# Tuning a nanobody against the Pam3 plug gp18 domain

The target is the cyanophage baseplate Pam3 plug gp18 domain-containing protein from Stephanstirmvirinae.

Target sequence: MSVWYLKSGEDVDVTYTVVLEGNTYDLRLKWIDRDESWQAYIGITGEDPSASFKITNGFDLLRPYKYMDGVPNGSLYAIDLVAIWGRVDYDNFGIDKRYRLVYFDSTETVTL

Starting nanobody, numbered sequentially: EVQLVESGGGLVQAGGSLRLSCVASGIPIETVYIAWYRQPPGNERDWVATIFFDLILAADSVKGRFTVSRDNAKNTLYLQMNSLEPEDTATYYCWDRLNNIWGQGTLVTVSS

Co-folded model of the target and the binder:
Amino acid sequence: MSVWYLKSGEDVDVTYTVVLEGNTYDLRLKWIDRDESWQAYIGITGEDPSASFKITNGFDLLRPYKYMDGVPNGSLYAIDLVAIWGRVDYDNFGIDKRYRLVYFDSTETVTL
Amino acid sequence: EVQLVESGGGLVQAGGSLRLSCVASGIPIETVYIAWYRQPPGNERDWVATIFFDLILAADSVKGRFTVSRDNAKNTLYLQMNSLEPEDTATYYCWDRLNNIWGQGTLVTVSS
């Protein structure tokens, strides 16, 4: 399980280099003012992103891109630690926040 | 099949401490989304704290005073409550999000 923490309010465009299941990826998290949402971009380090998607809670964000080259085989969630009505927003995503971005390896059983 | 049983409630003076227990059966506590809620007299249930894998978050009203932990060998979740205030008086519940199962609750009364 890998967890990303985004510092609230000051880090509107950040890229992490992470090792997921033996491969190295760049994961970019960017706030898009026009859409009022966080966008993720993921791909093999040194290459253009293979997938991009809006960060929303409630489902595996990588499911539409499974089996694509440059996309890891596990699952990626914005985990809601409060479990009441809400959505991922500018200031509730990241370290010590309601929504946390979490990657689960393809060998892990995750039921949400 | 899934059961949650809370215990450890009681009467305590303001400034005192209590540790609540939530014993789970039918599910492994280590990997399950479990939250503590409380229901003050005459009010609705309020979220207190959540644990999911290594992810922990507590409500602002209890942050720094309440700590969530678990004992995987005993399949038990704990809520350590310190510096208790009369506003903490409530019935405390643990909740399994996946199965939507609540325990029966344990009453905590904090006297001034």
């Amino acid at each position: 399980m890998s967890v990303w923490y985004l510092k609230s309010g000051e880090d509107v465009d950040v890229t992490y280099t992470v090792v997921l299941e033996g491969n190295t990826y760049d994961l970019r998290l960017k706030w898009i003012d026009r859409d009022e949402s966080w966008q993720a971009y993921i791909g093999i380090t040194g290459e253009d992103p293979s997938a991009s998607f809006k960060i929303t809670n409630g489902f595996d964000l990588l499911r539409p891109y499974k089996y694509m080259d440059g996309v890891p085989n596990g699952s990626l969630y914005a985990i809601d630690l409060v479990a009441i009505w809400g959505r991922v927003d500018y200031d509730n995503f990241g370290i010590d926040k309601r929504y946390r971005l979490v990657y689960f390896d393809s060998t892990e059983t995750v039921t949400l | 099949e899934v059961q949650l049983v809370e215990s450890g409630g009681g009467l305590v003076q303001a400034g005192g401490s209590l540790r609540l227990s939530c014993v789970a059966s039918g599910i492994p506590i280590e990997t399950v989304y479990i939250a503590w809620y409380r229901q003050p007299p005459g009010n609705e249930r309020d979220w207190v704290a959540t644990i999911f894998f290594d992810l922990i978050l507590a409500a602002d009203s209890v942050k720094g005073r309440f700590t969530v932990s678990r004992d995987n060998a005993k399949n038990t979740l704990y809520l350590q409550m310190n510096s208790l205030e009369p506003e903490d008086t409530a019935t405390y519940y643990c909740w399994d999000r996946l199965n939507n199962i609540w325990g029966q609750g344990t009453l905590v009364t904090v006297s001034s």

All structures here are computed, and each change's effect is inferred from those predictions rather than measured.

## CDR2 and its neighbours

For F53->Y/L55->K/R97->I/L98->I, predicted binding is far lower than for the starting nanobody, our first working design. The variant has no reliable pose. Binder L55 originally lies against target V3, I79 and L81, a greasy patch where a charged lysine may fit poorly, but no single change can be blamed.

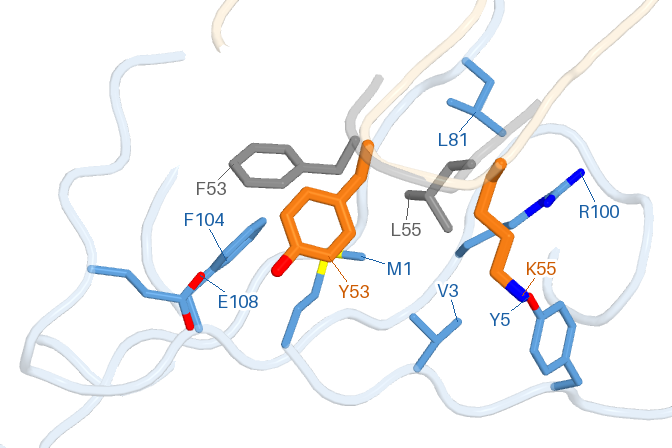
L55->K and F53->Y overlaid on the earlier pose near target V3, L81 and F104, with old side chains gray, new ones orange and target residues blue. Throughout, dashed lines are the polar contacts of just the one model drawn; the discussion ignores those that don't recur across predictions.

The short version for T50->V: likely no change in binding. Valine still touches target L81 but lacks the hydroxyl that bonded to its backbone, and binder Y33 and Y37 lose some backbone hydrogen bonds too. New packing between binder F52 and target L81 may compensate. The working design keeps T50.

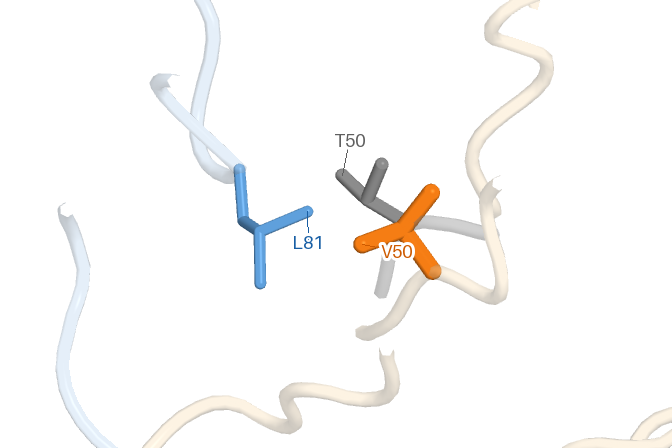
T50->V beside target L81.

Binding-wise, the Y33->D/T50->P variant is predicted to be severely impaired. No dependable pose emerges. Binder Y33 normally hydrogen-bonds to the target backbone from D80 to A83, with T50 also bonding to L81. Aspartate is short and proline has no donor, so the pair plausibly dismantles this network.

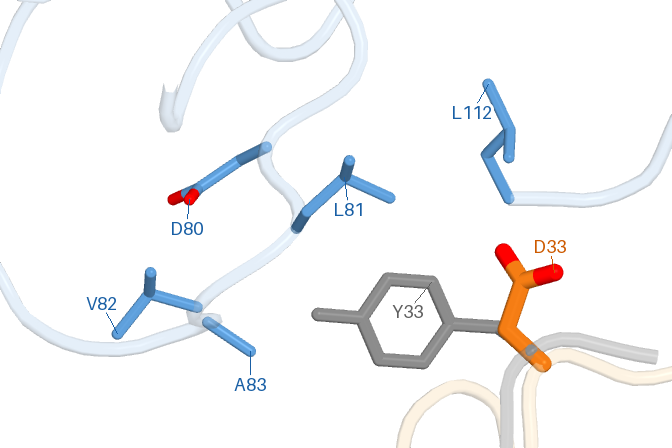
Y33->D overlaid on the earlier pose, beside target D80 to A83.

Once F52->Y/R97->I is made, the binder is expected to grip far more loosely than the working design. Y52 bonds to the backbone of target T111 but loses F104, while I97 keeps arginine's contact with target A83. Binder Y33 also loses part of its hold on target L81 to A83, which may matter more than the new bond.

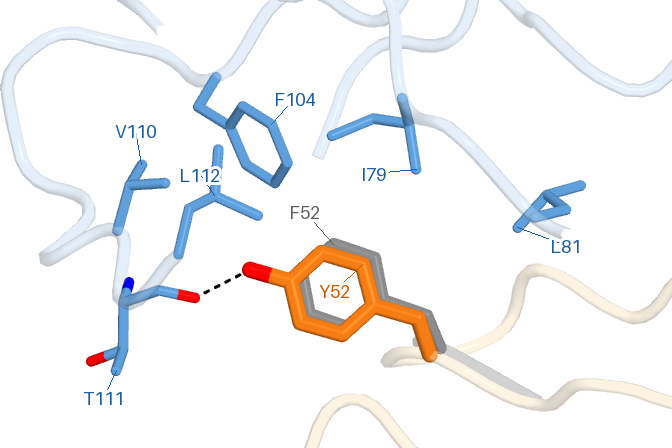
F52->Y among target I79, F104, T111 and L112.

Computed against the working design, I56->T is positive for binding. Both residues bond to target R100 through their own backbone, so the contacts do not explain the gain. A small polar side chain may simply suit a position that faces away from the target. This variant becomes the working design.

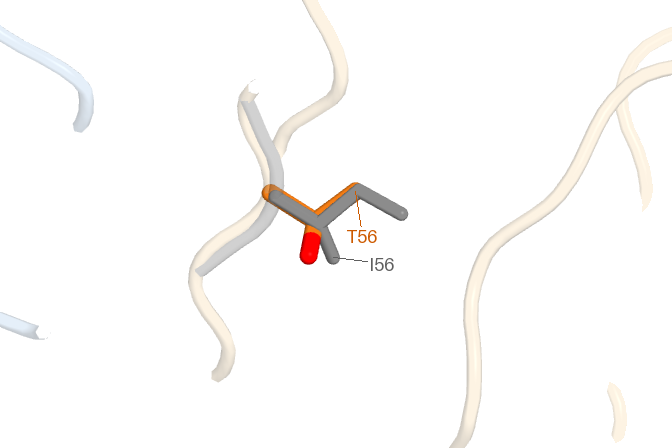
I56->T, with no target residue close enough to be drawn.

## Around target D80 to A83

With Y33->D installed, the nanobody is predicted to be an inferior binder. Tyrosine's hydrogen bonds and packing along this stretch give way to a glancing contact with target D80, which carries the same negative charge as the new aspartate. Fresh contacts from binder L57, W95 and R97 apparently cannot replace the ring and its hydroxyl.

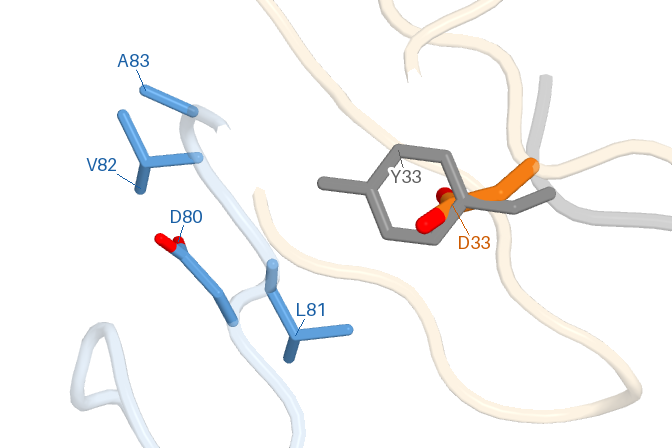
Y33->D beside target D80, L81, V82 and A83.

For T50->L/L57->V, predicted binding is much lower. The model finds no convincing pose. Both original residues rest on target L81, so leucine may crowd position 50 and remove its hydrogen bond, while valine shortens the reach of position 57.

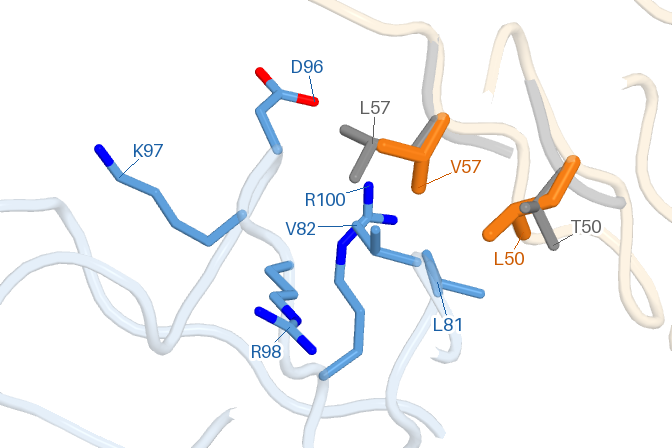
T50->L and L57->V overlaid on the earlier pose, near target L81, V82 and K97.

## The target's two ends and the L81 loop

The short version for F52->Y/F53->V: binding likely stays level. Y52 keeps phenylalanine's packing on target I79, F104 and L112 and adds a bond to the T111 backbone. V53 leaves target F104 for M1, so a gain and a loss may cancel. Tyrosine is evidently tolerated at 52, which casts suspicion on R97->I in the earlier pairing. Neither change is kept.

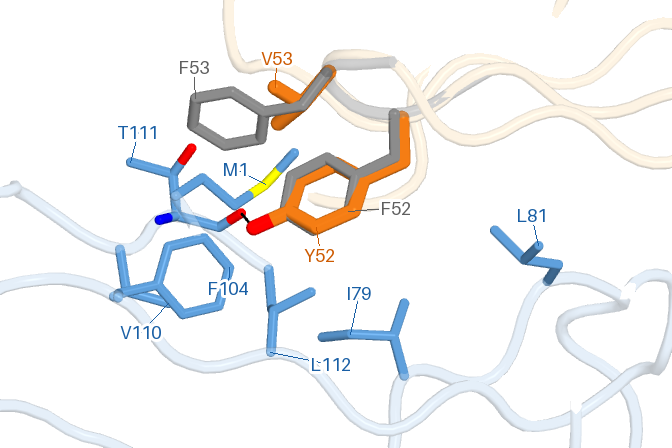
F52->Y and F53->V near target M1, I79, F104 and T111.

Binding-wise, T50->K/D54->S is computed to be heavily impaired. Its pose is unresolved. Binder D54 has no stable contact to lose, so the likelier culprit is a long, charged lysine forced into threonine's place against target L81.

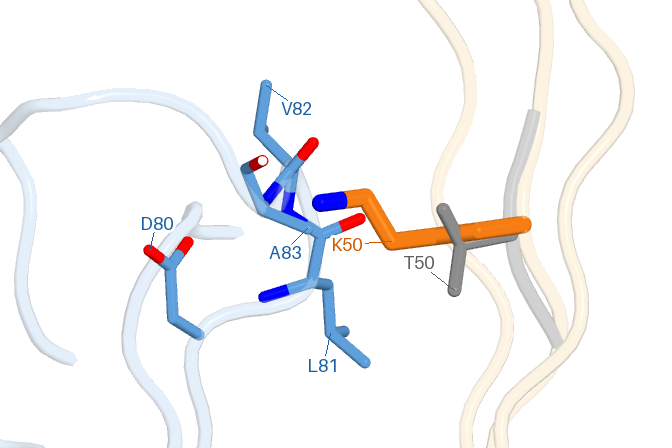
T50->K overlaid on the earlier pose, beside target D80 to A83.

Once T50->V/F53->I/D54->N/L98->M is made, the modelled grip is looser than the working design's. I53 and M98 retain their contacts with target F104 and T111, and N54 only grazes target Y5. V50 gives up the bond to target L81, and binder Y33 slips from D80 and A83 as binder R97 bonds to them. That exchange may be unfavorable.

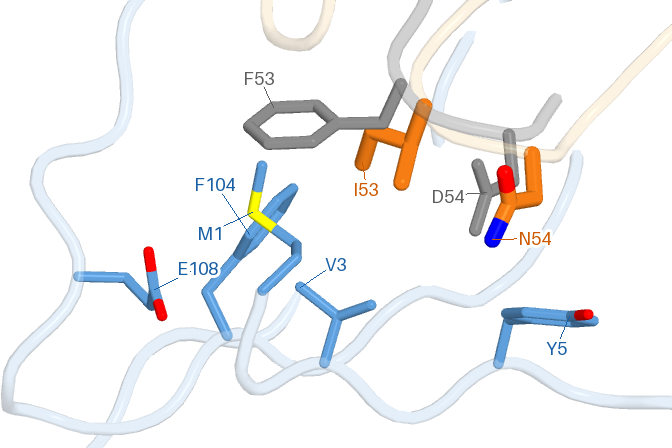
F53->I and D54->N near target Y5 and F104.

Computed against the working design, F53->Y/L98->P comes out positive for binding. Y53 still packs on target F104, adds V3 and hydrogen-bonds to E108, putting both ring and hydroxyl to use. P98 extends leucine's contact with target T111 to L112 and may stiffen CDR3, where R97 gains packing on target A83. Both changes join the working design.

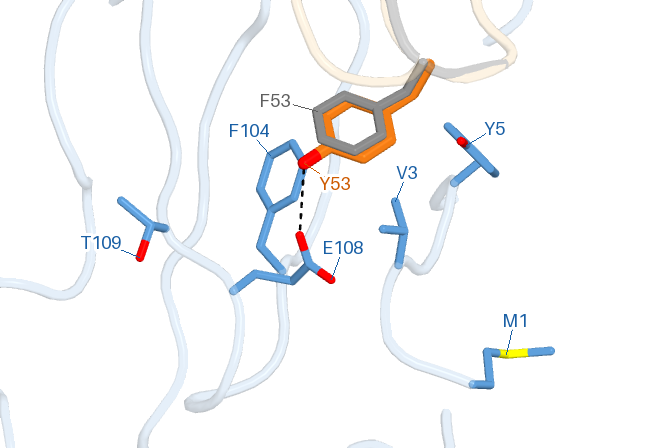
F53->Y near target V3, F104 and E108.

With Y33->R/T50->Q/L57->Q/P98->G installed, the prediction is a far inferior binder. It has no trustworthy pose. Binder Y33, T50 and L57 all pack on target L81, and flexible polar replacements probably cover that leucine badly. Glycine may also loosen CDR3.

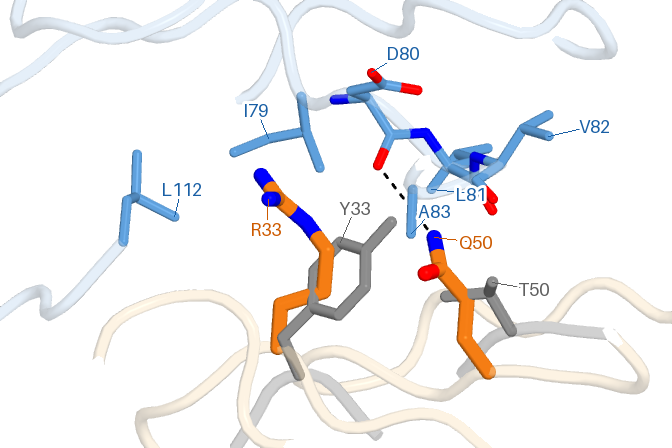
Y33->R and T50->Q beside target D80 to A83.

## The length of CDR2

For T31->N/F52->Y/D54->E/L57->Y, predicted binding is higher. Where leucine touched target L81 and R98, Y57 also reaches V82, D96 and K97, spanning two target loops. Y52 adds its bond to the backbone of target T111. E54 preserves aspartate's backbone bond and packing with target Y5, and position 31 remains out of steady contact. The tyrosines are the plausible contributors, though neither is tested alone here. All four changes are carried forward.

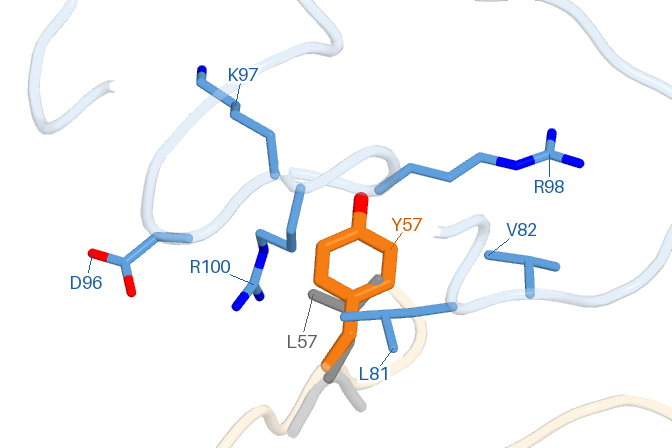
L57->Y among target L81, V82, D96, K97 and R98.

The short version for Y53->M: likely worse binding. Methionine keeps target F104 and picks up M1, but loses V3 and the hydrogen bond to E108. Binder E54 also stops packing on target Y5. Hydrophobic bulk alone seems a poor substitute for tyrosine here.

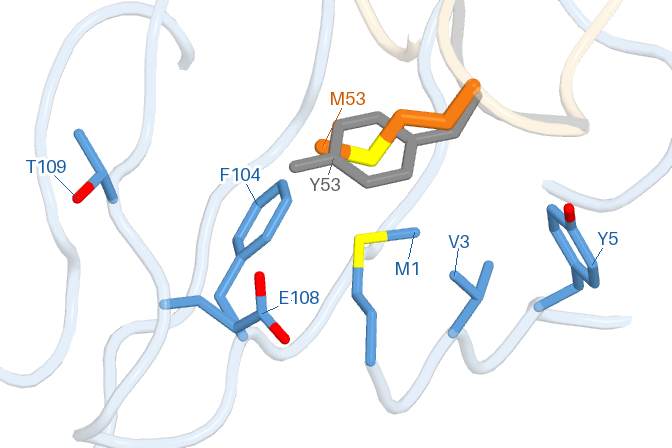
Y53->M near target M1, V3, F104 and E108.

Binding-wise, the P28->T/Y52->F/Y57->G/A58->Y variant is predicted to be greatly impaired. F52 cannot bond to target T111, and G57 trades tyrosine's broad contact for a faint touch on target L81. Positions 28 and 58 make no lasting contact before or after. Binder Y33 also lets go of target L81 and V82, suggesting that the damage spreads beyond the changed residues.

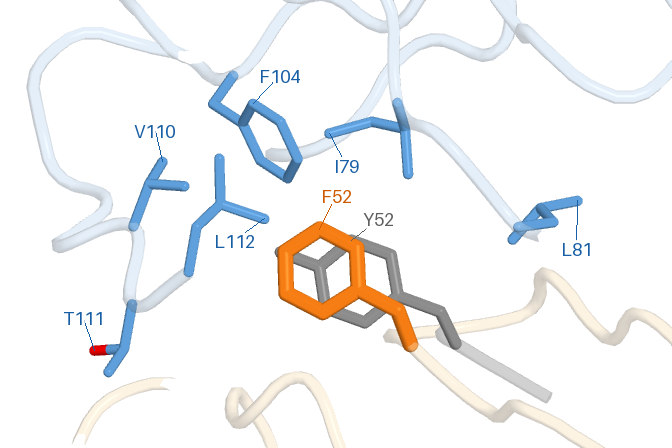
Y52->F near target I79, F104, T111 and L112.

Once Y57->H/P98->R is made, the binder is expected to hold the target less tightly than the working design does. H57 keeps target L81, K97 and R98 and bonds to R100, but the smaller ring misses V82 and D96. Binder R98 touches target T111 as proline did, while binder R97 loses target A83. Either change could be responsible.

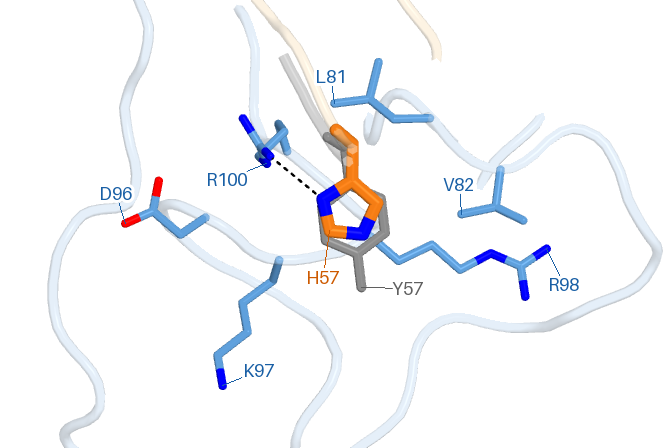
Y57->H near target L81, K97, R98 and R100.

Computed against the working design, Y57->R is negative for binding. Arginine bonds to the backbone of target D96 but stops packing on it and on V82, and brings positive charge near target K97 and R98. Binder Y33 again loses target L81 and V82. This single change suggests that a broad, neutral ring suits the site and may help keep Y33 seated.

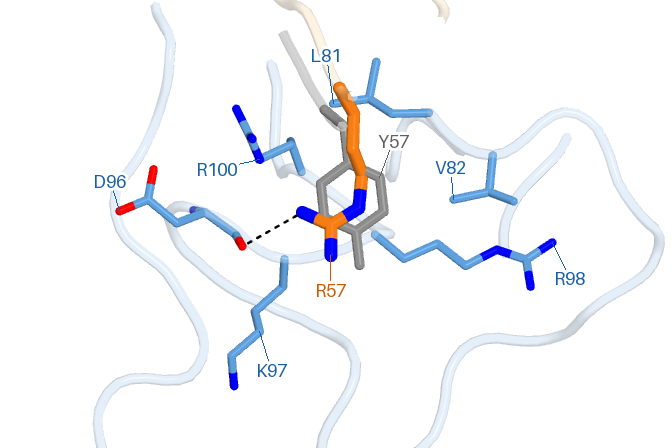
Y57->R among target L81, V82, D96, K97 and R98.

## What this target wants from a binder

The best design carries T31->N/F52->Y/F53->Y/D54->E/I56->T/L57->Y/L98->P. It has a confidently modelled interface and is predicted to bind far better than the starting nanobody.

Final sequence: EVQLVESGGGLVQAGGSLRLSCVASGIPIENVYIAWYRQPPGNERDWVATIYYELTYAADSVKGRFTVSRDNAKNTLYLQMNSLEPEDTATYYCWDRPNNIWGQGTLVTVSS

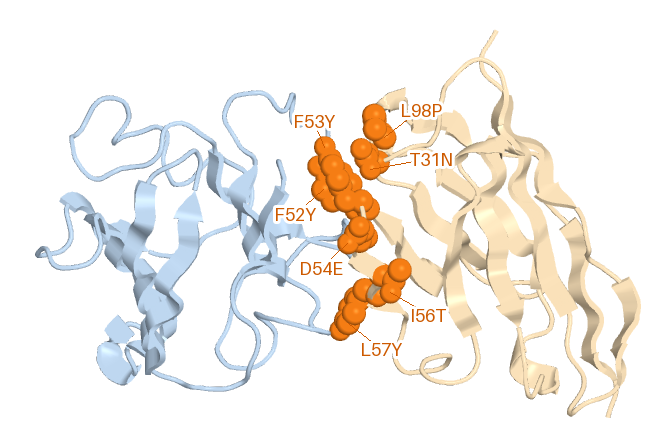
The final complex, target pale blue and binder pale orange, with side chains that differ from the start as orange spheres.

The predictions favor a firm hold on target D80 to A83. Binder Y33 supplies backbone hydrogen bonds and packing there, supported by W47, W95, R97 and a small residue at 50, either threonine or valine.

Along CDR2, they favor tyrosine at 53 for target V3, F104 and E108, and at 57 to bridge target L81 and V82 with the D96 to R98 loop. Position 52 accepts phenylalanine or tyrosine against target I79, F104 and L112. Binder L55 packs on target Y5, L81 and R100, while 54 and 56 bond through their backbones, with threonine preferred over isoleucine at 56. Proline fits at 98, though its own contribution is never isolated.

The clearest changes to avoid, according to the predictions, are aspartate at 33, methionine at 53 and arginine at 57. Larger residues or proline at 50, lysine at 55 and isoleucine at 97 are also suspect, but appear only alongside other changes. A new hydrogen bond is no guarantee of better predicted binding, particularly when packing is lost or Y33 is displaced.